The target was a DUF5348 domain-containing protein from Eubacteriales: MKIGFLQKREDGRFELQDENGNYITYFTSGEPIEIFVEGYGWVTGRVEYSDNYGGYYFYNSEGRHRSLYNGIKARCN

The starting antibody Fv, with VH and VL each numbered sequentially: VH: QVQLLESGGGLVQPGRSLRLSCAASGFTVSSSLMHWVRQPPGKGLEWVSGSIGFRGDTVYADSVKGRFTISRDSAKNSLHLQMNSLRVEDTALYYCAKLDIIPLEDKWDPQFFDIWGQGTMVTVSS VL: AIRMTQSPSSLSASVGDRVTITCRASQSIGNELNWYQQKPGKAPNLLIYAASTLQSGVPSRFSGSGSGTDFTLTISSLQPEDFATYYCQQSDKAPYTFGGGTKVEIK

Modelled complex:
């Protein structure tokens, strides 16, 4: 389990960085991710590209949608 | 202008099948989250099915799971609902609707149905 | 599925009256609650999303409030064109369920 914080790259994709800013991995369309949402805890979903967001966003099987942005706490395998 | 036009409704016997279509204009179905909502005569609105991911992940109401299949046709810019094993309780006006999402930071994005068709009537009767 | 309980099921009112309609969710939905107006023979029309945000073009006499499980639609001064059926709908998680509706009739 890799844990860190999202950082947007120049190409618009998000990468996972540790607390010191070191690269861990990155996400592209269809890849699983968990994000920490205040009041909800860790929420499982996927990263996807969409023109509606002008970039990569999060959605899950419950039909919830959320913008991705710098500093989101995230984890993946 | 932006429009949704449903078709394919009619009178069918229980156990039979029917295929509904929804033609979209003014926007692209393949880049939208499209849903079906139905309304039995004289009754309230009931959500039926729709896509929750732009690549086609879909969800269904329990009452139609396994019997109904939603699909998109990019070439025709249309949404479809294949309804199998129809029951009397499936009798309703079927609306096509687009799920709109407003991207926000720090919270779940608001989502709602702003664009609706006028519906196509399905009557399931012996 | 999240159950949406709407009340009253119907009401009679006069032009100029203040009308209040309530909606209760079977579990917390945050602010992901929408209100629709529907006239006979027409598709539903969005009034309010995110509990309290008026959709563009909706008159300011309509307002929404609430969060969590309890929500209210208010019409501050009922107009002739407001006689219709009103539905709440949660969009927090699929299936995106509707309330049973409230028919507002002329007295």
């Amino acid at each position: 389990m890799k844990i860190g914080f999202l950082q947007k790259r120049e190409d618009g994709r998000f990468e996972l960085q540790d607390e010191n800013g070191n690269y861990i991995t990155y996400f592209t369309s269809g890849e699983p991710i968990e994000i920490f949402v205040e009041g909800y805890g860790w929420v499982t979903g996927r990263v996807e590209y969409s023109d509606n967001y002008g970039g990569y966003y999060f959605y899950n099987s419950e039909g919830r949608h959320r913008s991705l942005y710098n500093g989101i706490k995230a984890r993946c395998n | 202008q932006v429009q949704l036009l449903e078709s394919g409704g009619g009178l069918v016997q229980p156990g039979r099948s029917l295929r509904l279509s929804c033609a979209a204009s003014g926007f692209t179905v393949s880049s939208s989250l499209m849903h079906w909502v139905r309304q039995p005569p004289g009754k309230g609105l009931e959500w039926v099915s729709g896509s929750i991911g732009f690549r086609g992940d879909t969800v269904y109401a329990d009452s139609v799971k396994g019997r109904f299949t939603i699909s998109r046709d990019s070439a025709k810019n249309s949404l479809h609902l294949q309804m199998n094993s129809l029951r009397v309780e499936d009798t309703a006006l079927y609306y096509c609707a687009k799920l709109d999402i407003i991207p926000l930071e720090d919270k779940w994005d608001p989502q709602f149905f702003d664009i609706w068709g006028q519906g196509t009537m399905v009557t399931v009767s012996s | 599925a999240i159950r949406m309980t709407q009340s009253p099921s119907s009401l009679s009112a006069s032009v100029g009256d203040r009308v209040t309609i309530t909606c209760r969710a079977s579990q917390s939905i945050g602010n992901e609650l929408n209100w629709y107006q529907q006239k006979p023979g027409k598709a539903p029309n969005l009034l309010i999303y995110a509990a309290s945000t008026l959709q563009s073009g909706v008159p300011s006499r309509f307002s929404g409030s609430g969060s969590g499980t309890d929500f209210t639609l208010t019409i501050s001064s009922l107009q002739p064109e407001d006689f219709a059926t009103y539905y709440c709908q949660q969009s927090d998680k699929a299936p995106y369920t509707f309330g049973g509706g409230t028919k507002v009739e002329i007295k």

All structures and binding changes described here were computed predictions, not measurements.

## Round 1: VL position 92

The edit was D to I at VL position 92. The aspartate had formed a salt bridge with target R64 and hydrogen-bonded to it through the backbone.

Predicted affinity fell, and the starting design remained the current lead. Isoleucine rested against target R64 but could not pair with its charge, the likely cause of the loss. A new backbone hydrogen bond from VH S31 to target N52 did not compensate.

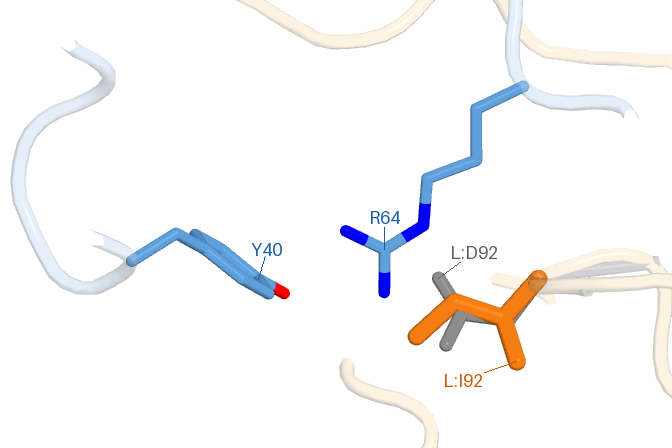
D to I at VL position 92 beside target Y40 and R64, with the old side chain gray, the new one orange and target residues blue. The close-ups each come from a single predicted structure, whose polar contacts are dashed; some don't hold up in repeat predictions, and the text doesn't count them.

## Round 2: VH position 54

F to Q at VH position 54 replaced a ring that lay against target S50, N52 and Y57. The residue's backbone hydrogen-bonded to target E48.

The edit was predicted to strengthen binding and became part of the current lead. Glutamine kept the backbone bond and packed against target E48. VH R55 shifted its packing from target E48 to G30, and VH I101 reached target Y53, although hydrogen bonds to target R66 and Y69 disappeared. A flexible amide may have suited this polar patch better than a phenyl ring.

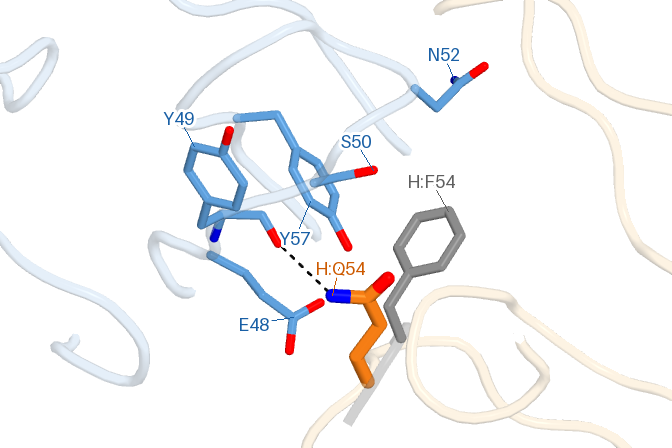
F to Q at VH position 54, with target E48, Y49, S50, N52 and Y57.

## Round 3: VH position 101

Next came I to N at VH position 101. The isoleucine touched target Y53 and H65, and its backbone bonded to target N52.

The result was a predicted loss, and isoleucine stayed. Asparagine retained only the contact with target Y53, while VH Q54 stopped packing against target E48. The polar side chain was probably a poorer cover for the ring of target H65.

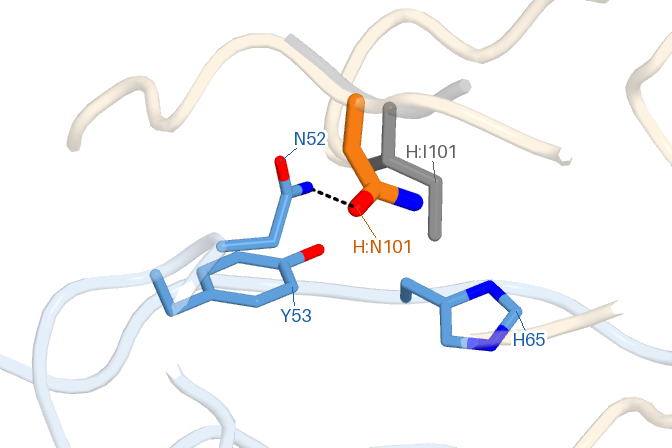
I to N at VH position 101, with target N52, Y53 and H65.

## Round 4: VL position 96

The edit was Y to R at VL position 96, where tyrosine lay against target G63 and hydrogen-bonded to its backbone.

Predicted affinity fell sharply, leaving the current lead unchanged. Arginine preserved the hydrogen bond but not the packing, and VH Q111 lost its bond to target H65. Glycine leaves its backbone exposed, and a flat ring probably fitted that surface better than a flexible, charged chain.

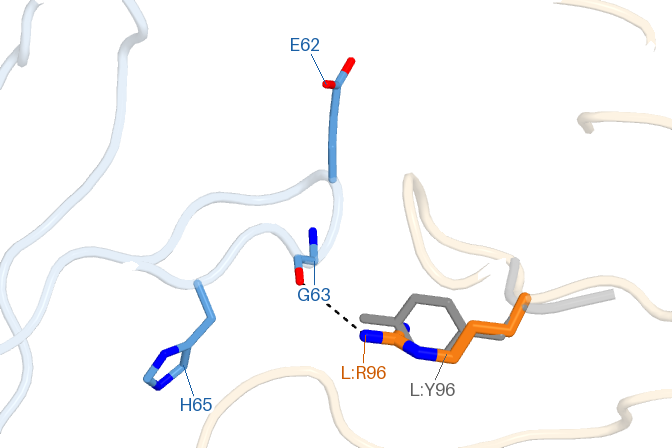
Y to R at VL position 96, with target E62, G63 and H65.

## Round 5: VH positions 52 and 109, VL position 96

This round combined I to F at VH position 52, D to G at VH position 109 and Y to A at VL position 96. VH I52 had touched target S61 and G63, with a backbone bond to H65. VH D109 had packed against target Y53, H65 and R66 and hydrogen-bonded to Y53, H65 and S67. VL Y96 had covered and bonded to target G63.

Binding was predicted to weaken greatly, and none of the edits was kept. The variant could not be placed reliably on the target, so its contacts were unknown. Removing the aspartate and tyrosine side chains while adding bulk nearby may have disrupted the fit, but no edit could be singled out.

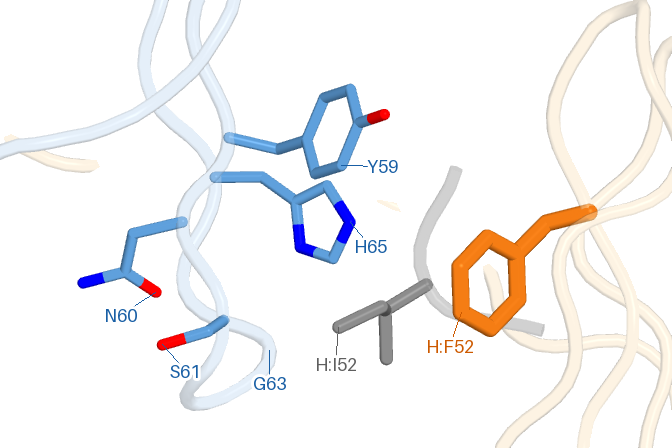
I to F at VH position 52, with the variant overlaid on the earlier design's pose beside target Y59, S61, G63 and H65.

## Round 6: VL position 96

Y to Q at VL position 96 exchanged the tyrosine that covered and bonded to target G63 for a smaller, neutral amide.

A large predicted loss followed, so tyrosine remained. Glutamine made no lasting target contact. The bond from VH Q111 to target H65 vanished again, as did the backbone bond from VL D92 to target R64. Together with round 4, this suggested that the tyrosine also steadied its neighbours.

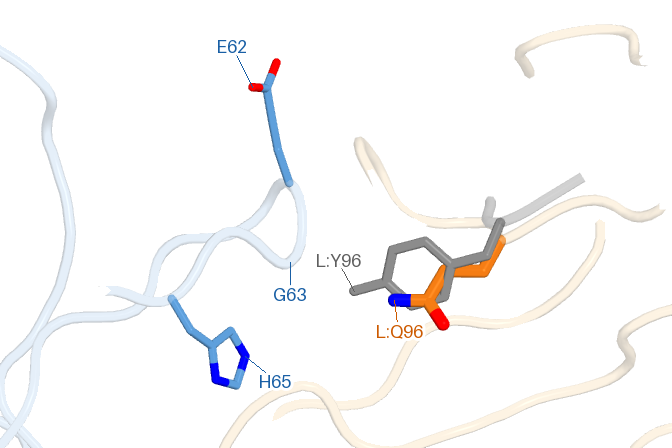
Y to Q at VL position 96, with target E62, G63 and H65.

## Round 7: VH positions 33, 53 and 101

The VH edits were L to R at position 33, G to T at position 53 and I to V at position 101. The leucine had rested on target H65, and the glycine had grazed target E48 and Y59. The isoleucine had contacted target N52, Y53 and H65.

Predicted affinity dropped steeply, and the set was discarded. Valine still packed against target Y53 and H65, and threonine met target Y59, but arginine only brushed target Y53, G63 and H65. New interactions included a salt bridge from VH R55 to target E48, yet VH I52 and Q54 lost their backbone bonds to target H65 and E48. The combination may have displaced CDR-H2, the loop carrying those residues.

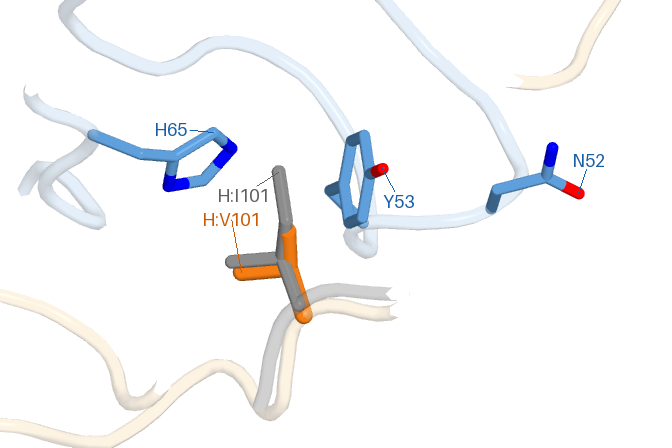
I to V at VH position 101, with target N52, Y53 and H65.

## Round 8: VH positions 54, 57 and 59

VH received Q to N at position 54, D to S at position 57 and V to T at position 59. The glutamine had packed against and bonded to target E48, and the aspartate had done likewise with target Y59. The valine had only skimmed target S61.

These edits were predicted to weaken binding substantially and were dropped. Asparagine bonded to the backbone of target Y49 instead of E48, serine preserved the contacts with target Y59, and threonine had no steady partner. Letting go of target E48 may have mattered, but the contacts did not clearly explain so large a loss.

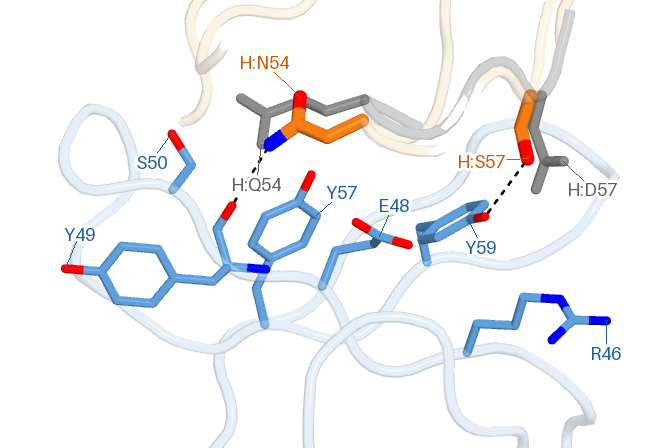
Q to N at VH position 54 and D to S at VH position 57, with target E48, Y49, S50 and Y59.

## Round 9: VH position 52

The edit was I to Q at VH position 52. Isoleucine sat against target S61 and G63, with its backbone bonded to target H65.

The predicted loss was large, and the current lead stood. Glutamine gave up those contacts for packing on target Y59. VH Q54 gained a bond to target S29 and VH D57 a salt bridge with target R46, but VH R55 also came near that like charge. The bond from VH D57 to target Y59 and the salt bridge from VL K93 to target E62 broke. The branched hydrophobic side chain had probably held the loop in register.

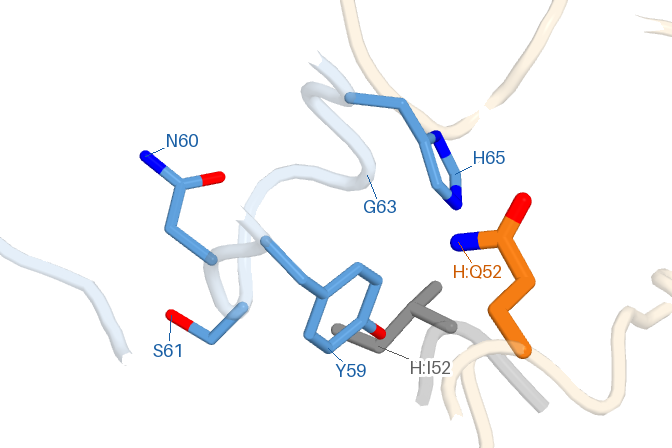
I to Q at VH position 52, with target Y59, N60, S61, G63 and H65.

## Round 10: VH positions 52 and 57, VL position 96

I to M at VH position 52 came with D to N at VH position 57 and Y to W at VL position 96. The isoleucine had contacted target S61, G63 and H65. The aspartate and tyrosine had packed against and hydrogen-bonded to target Y59 and G63, respectively.

Predicted affinity fell far below that of the current lead, which was retained. Methionine traded target S61 for Y59 and kept the other contacts. Asparagine and tryptophan stayed against their partners but no longer hydrogen-bonded to them. Packing alone seemed insufficient, although the edits' effects could not be separated.

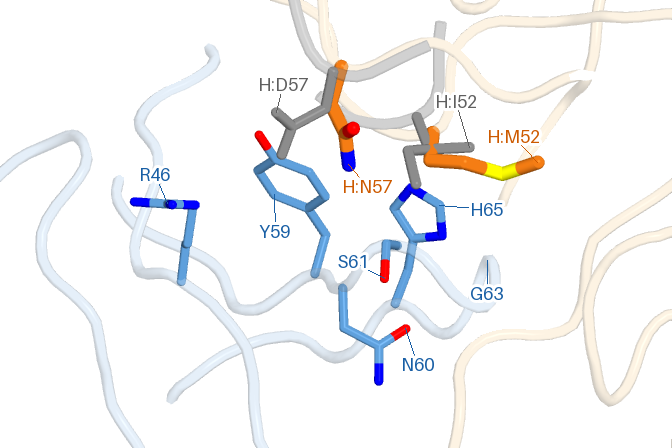
I to M at VH position 52 and D to N at VH position 57, with target R46, Y59, S61, G63 and H65.

## Round 11: VH position 53

G to P at VH position 53 changed a residue in only glancing contact with target E48 and Y59.

Binding was predicted to weaken markedly, so glycine stayed. Proline lay loosely near target Y49, S50 and Y57. Its neighbour VH I52 left target S61, G63 and H65 for Y59, and VH R55 approached the similarly charged target R46. Glycine allows backbone angles that proline cannot adopt, and the loop probably needed that freedom.

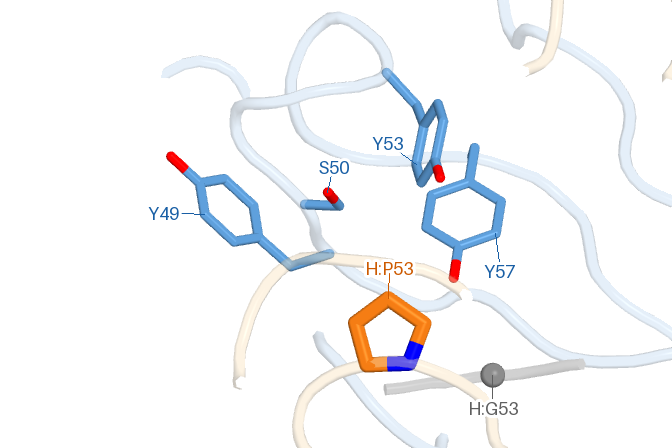
G to P at VH position 53, with the old binder overlaid on the new pose beside target Y49, S50, Y53 and Y57.

## Round 12: VH position 99

The edit was L to S at VH position 99, where leucine just reached target H65.

This brought a large predicted loss and was not kept. No dependable bound arrangement emerged, so contacts could not explain the result. One possibility was that leucine supported the base of CDR-H3 in a way that small, polar serine could not.

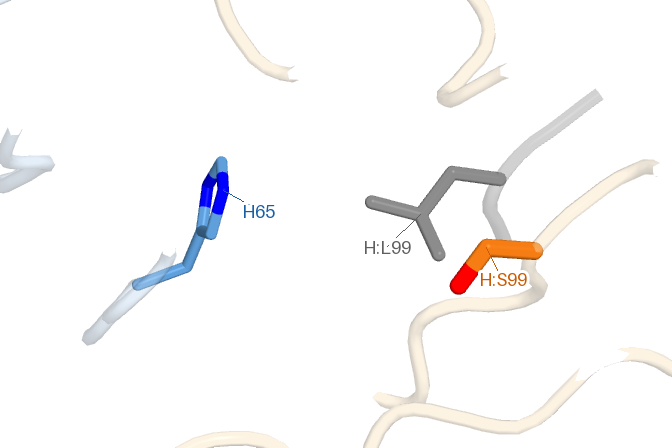
L to S at VH position 99, with target H65.

## Round 13: VH position 108

W to E at VH position 108 replaced an indole ring that lay among target V37, Y40, V43, F58, R64 and R66.

Predicted affinity probably fell, though this was uncertain, and tryptophan remained. Glutamate hydrogen-bonded to target Y40 and formed a salt bridge with target R64, but the broad packing disappeared, as did the backbone bond between VH D109 and target H65. The new polar contacts may not have repaid uncovering a largely hydrophobic patch.

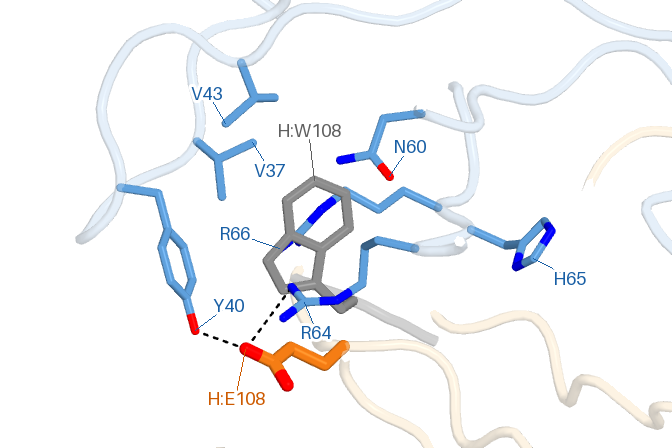
W to E at VH position 108, with target V37, Y40, V43, R64 and R66.

## Round 14: VH position 101, VL positions 92 and 96

The edits were I to A at VH position 101, D to N at VL position 92 and Y to F at VL position 96. The isoleucine had contacted target N52, Y53 and H65, the aspartate had paired with target R64, and the tyrosine had covered and bonded to target G63.

Together they were predicted to weaken binding greatly, and none was adopted. Alanine kept the packing but lost the backbone bond to target N52. Asparagine kept only the backbone bond to target R64, which now paired with VL E32. Phenylalanine covered target G63 but had no hydroxyl to bond with it, and VH I52 lost its bond to target H65. These polar losses plausibly added up.

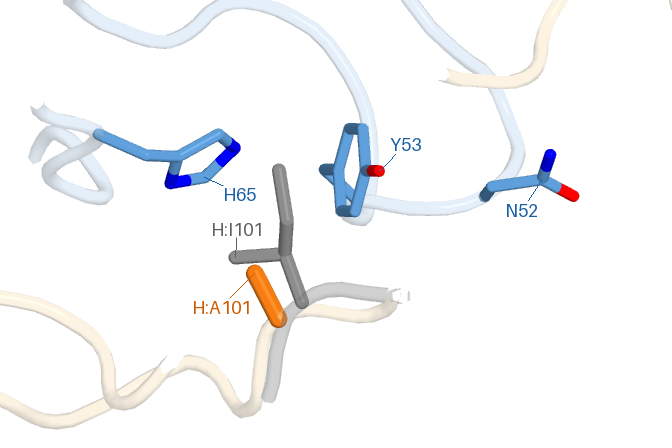
I to A at VH position 101, with target N52, Y53 and H65.

## Round 15: VH positions 32, 104 and 107

VH received S to K at position 32, L to Q at position 104 and K to L at position 107. The serine had no regular target partner, the leucine grazed target S67, and the lysine lightly touched target E38 and R66.

Predicted affinity rose, and all three edits entered the current lead. VH Q104 and L107 made backbone hydrogen bonds to target S67 and R66, respectively, while VH K32 made no steady contact. VH Q54 gained a bond to target S50 and VH P103 met target N52, although some packing on target G30, E48 and Y53 was lost. CDR-H3 may have settled better, perhaps helped by removing a positive charge near target R66, but credit belonged to the set.

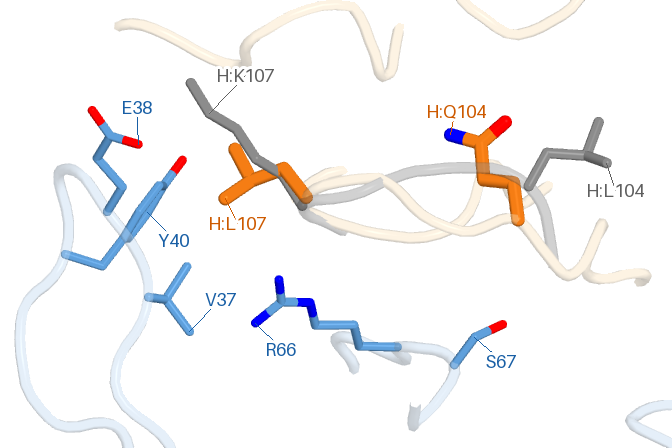
K to L at VH position 107 and L to Q at VH position 104, with target V37, E38, Y40, R66 and S67.

## Round 16: VH positions 53 and 55, VL position 92

This round joined G to V at VH position 53, R to A at VH position 55 and D to E at VL position 92. The glycine had skimmed target E48 and Y59, and the arginine's backbone had bonded to target E48. The aspartate had held target R64 by a salt bridge and a backbone bond.

The outcome was a large predicted loss, and the current lead stood. Valine packed against target E48 and Y59, while alanine had no stable contact. Glutamate kept the salt bridge and engaged target Y40 but lost the backbone bond. VH L33 left target H65, and VH Q54 and I101 lost their backbone bonds to target E48 and N52. A distorted CDR-H2 would fit the other glycine replacements, though this round did not isolate the cause.

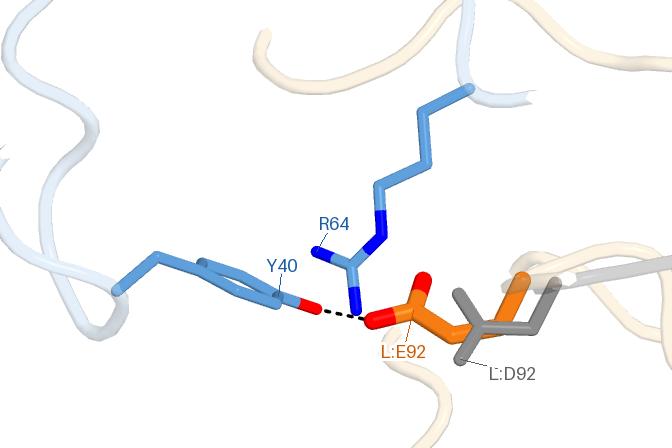
D to E at VL position 92, with target Y40 and R64.

## What the predictions favored

The best design came from round 15: VH: QVQLLESGGGLVQPGRSLRLSCAASGFTVSSKLMHWVRQPPGKGLEWVSGSIGQRGDTVYADSVKGRFTISRDSAKNSLHLQMNSLRVEDTALYYCAKLDIIPQEDLWDPQFFDIWGQGTMVTVSS VL: AIRMTQSPSSLSASVGDRVTITCRASQSIGNELNWYQQKPGKAPNLLIYAASTLQSGVPSRFSGSGSGTDFTLTISSLQPEDFATYYCQQSDKAPYTFGGGTKVEIK

It carried four VH edits: S to K at position 32, F to Q at position 54, L to Q at position 104 and K to L at position 107. Its predicted gain over the starting design was large.

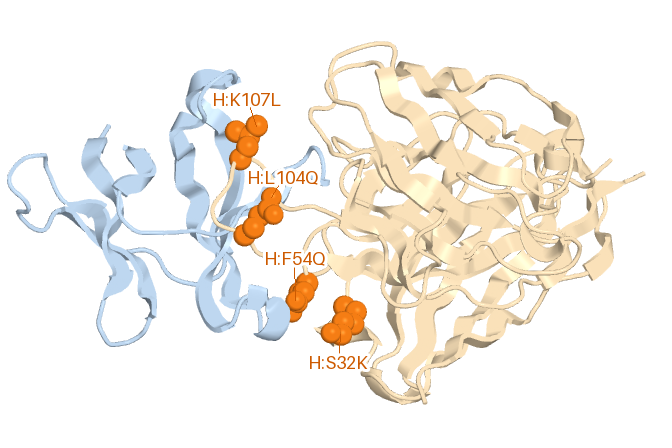
The whole final complex, with the target pale blue, the binder pale orange and side chains that differ from the start as orange spheres.

The modelled interface centred on the target stretch from S61 to S67. Around target G63 and H65, the predictions favored hydrophobic VH I52, L99 and I101, along with the ring and hydroxyl of VL Y96. They favored aspartate at VL position 92 opposite target R64 and, less certainly, tryptophan at VH position 108 over the hydrophobic patch. VH D109 and Q111 supplied hydrogen bonds, though neither was edited alone.

Near target E48 and S50, the predictions favored flexible VH G53 followed by polar Q54. VH K32, Q104 and L107 were supported only as a group. The changes to avoid, on these predictions, were making the hydrophobic positions polar, stiffening VH position 53 (and probably enlarging it), and replacing VL Y96, even when a variant offered new contacts in return.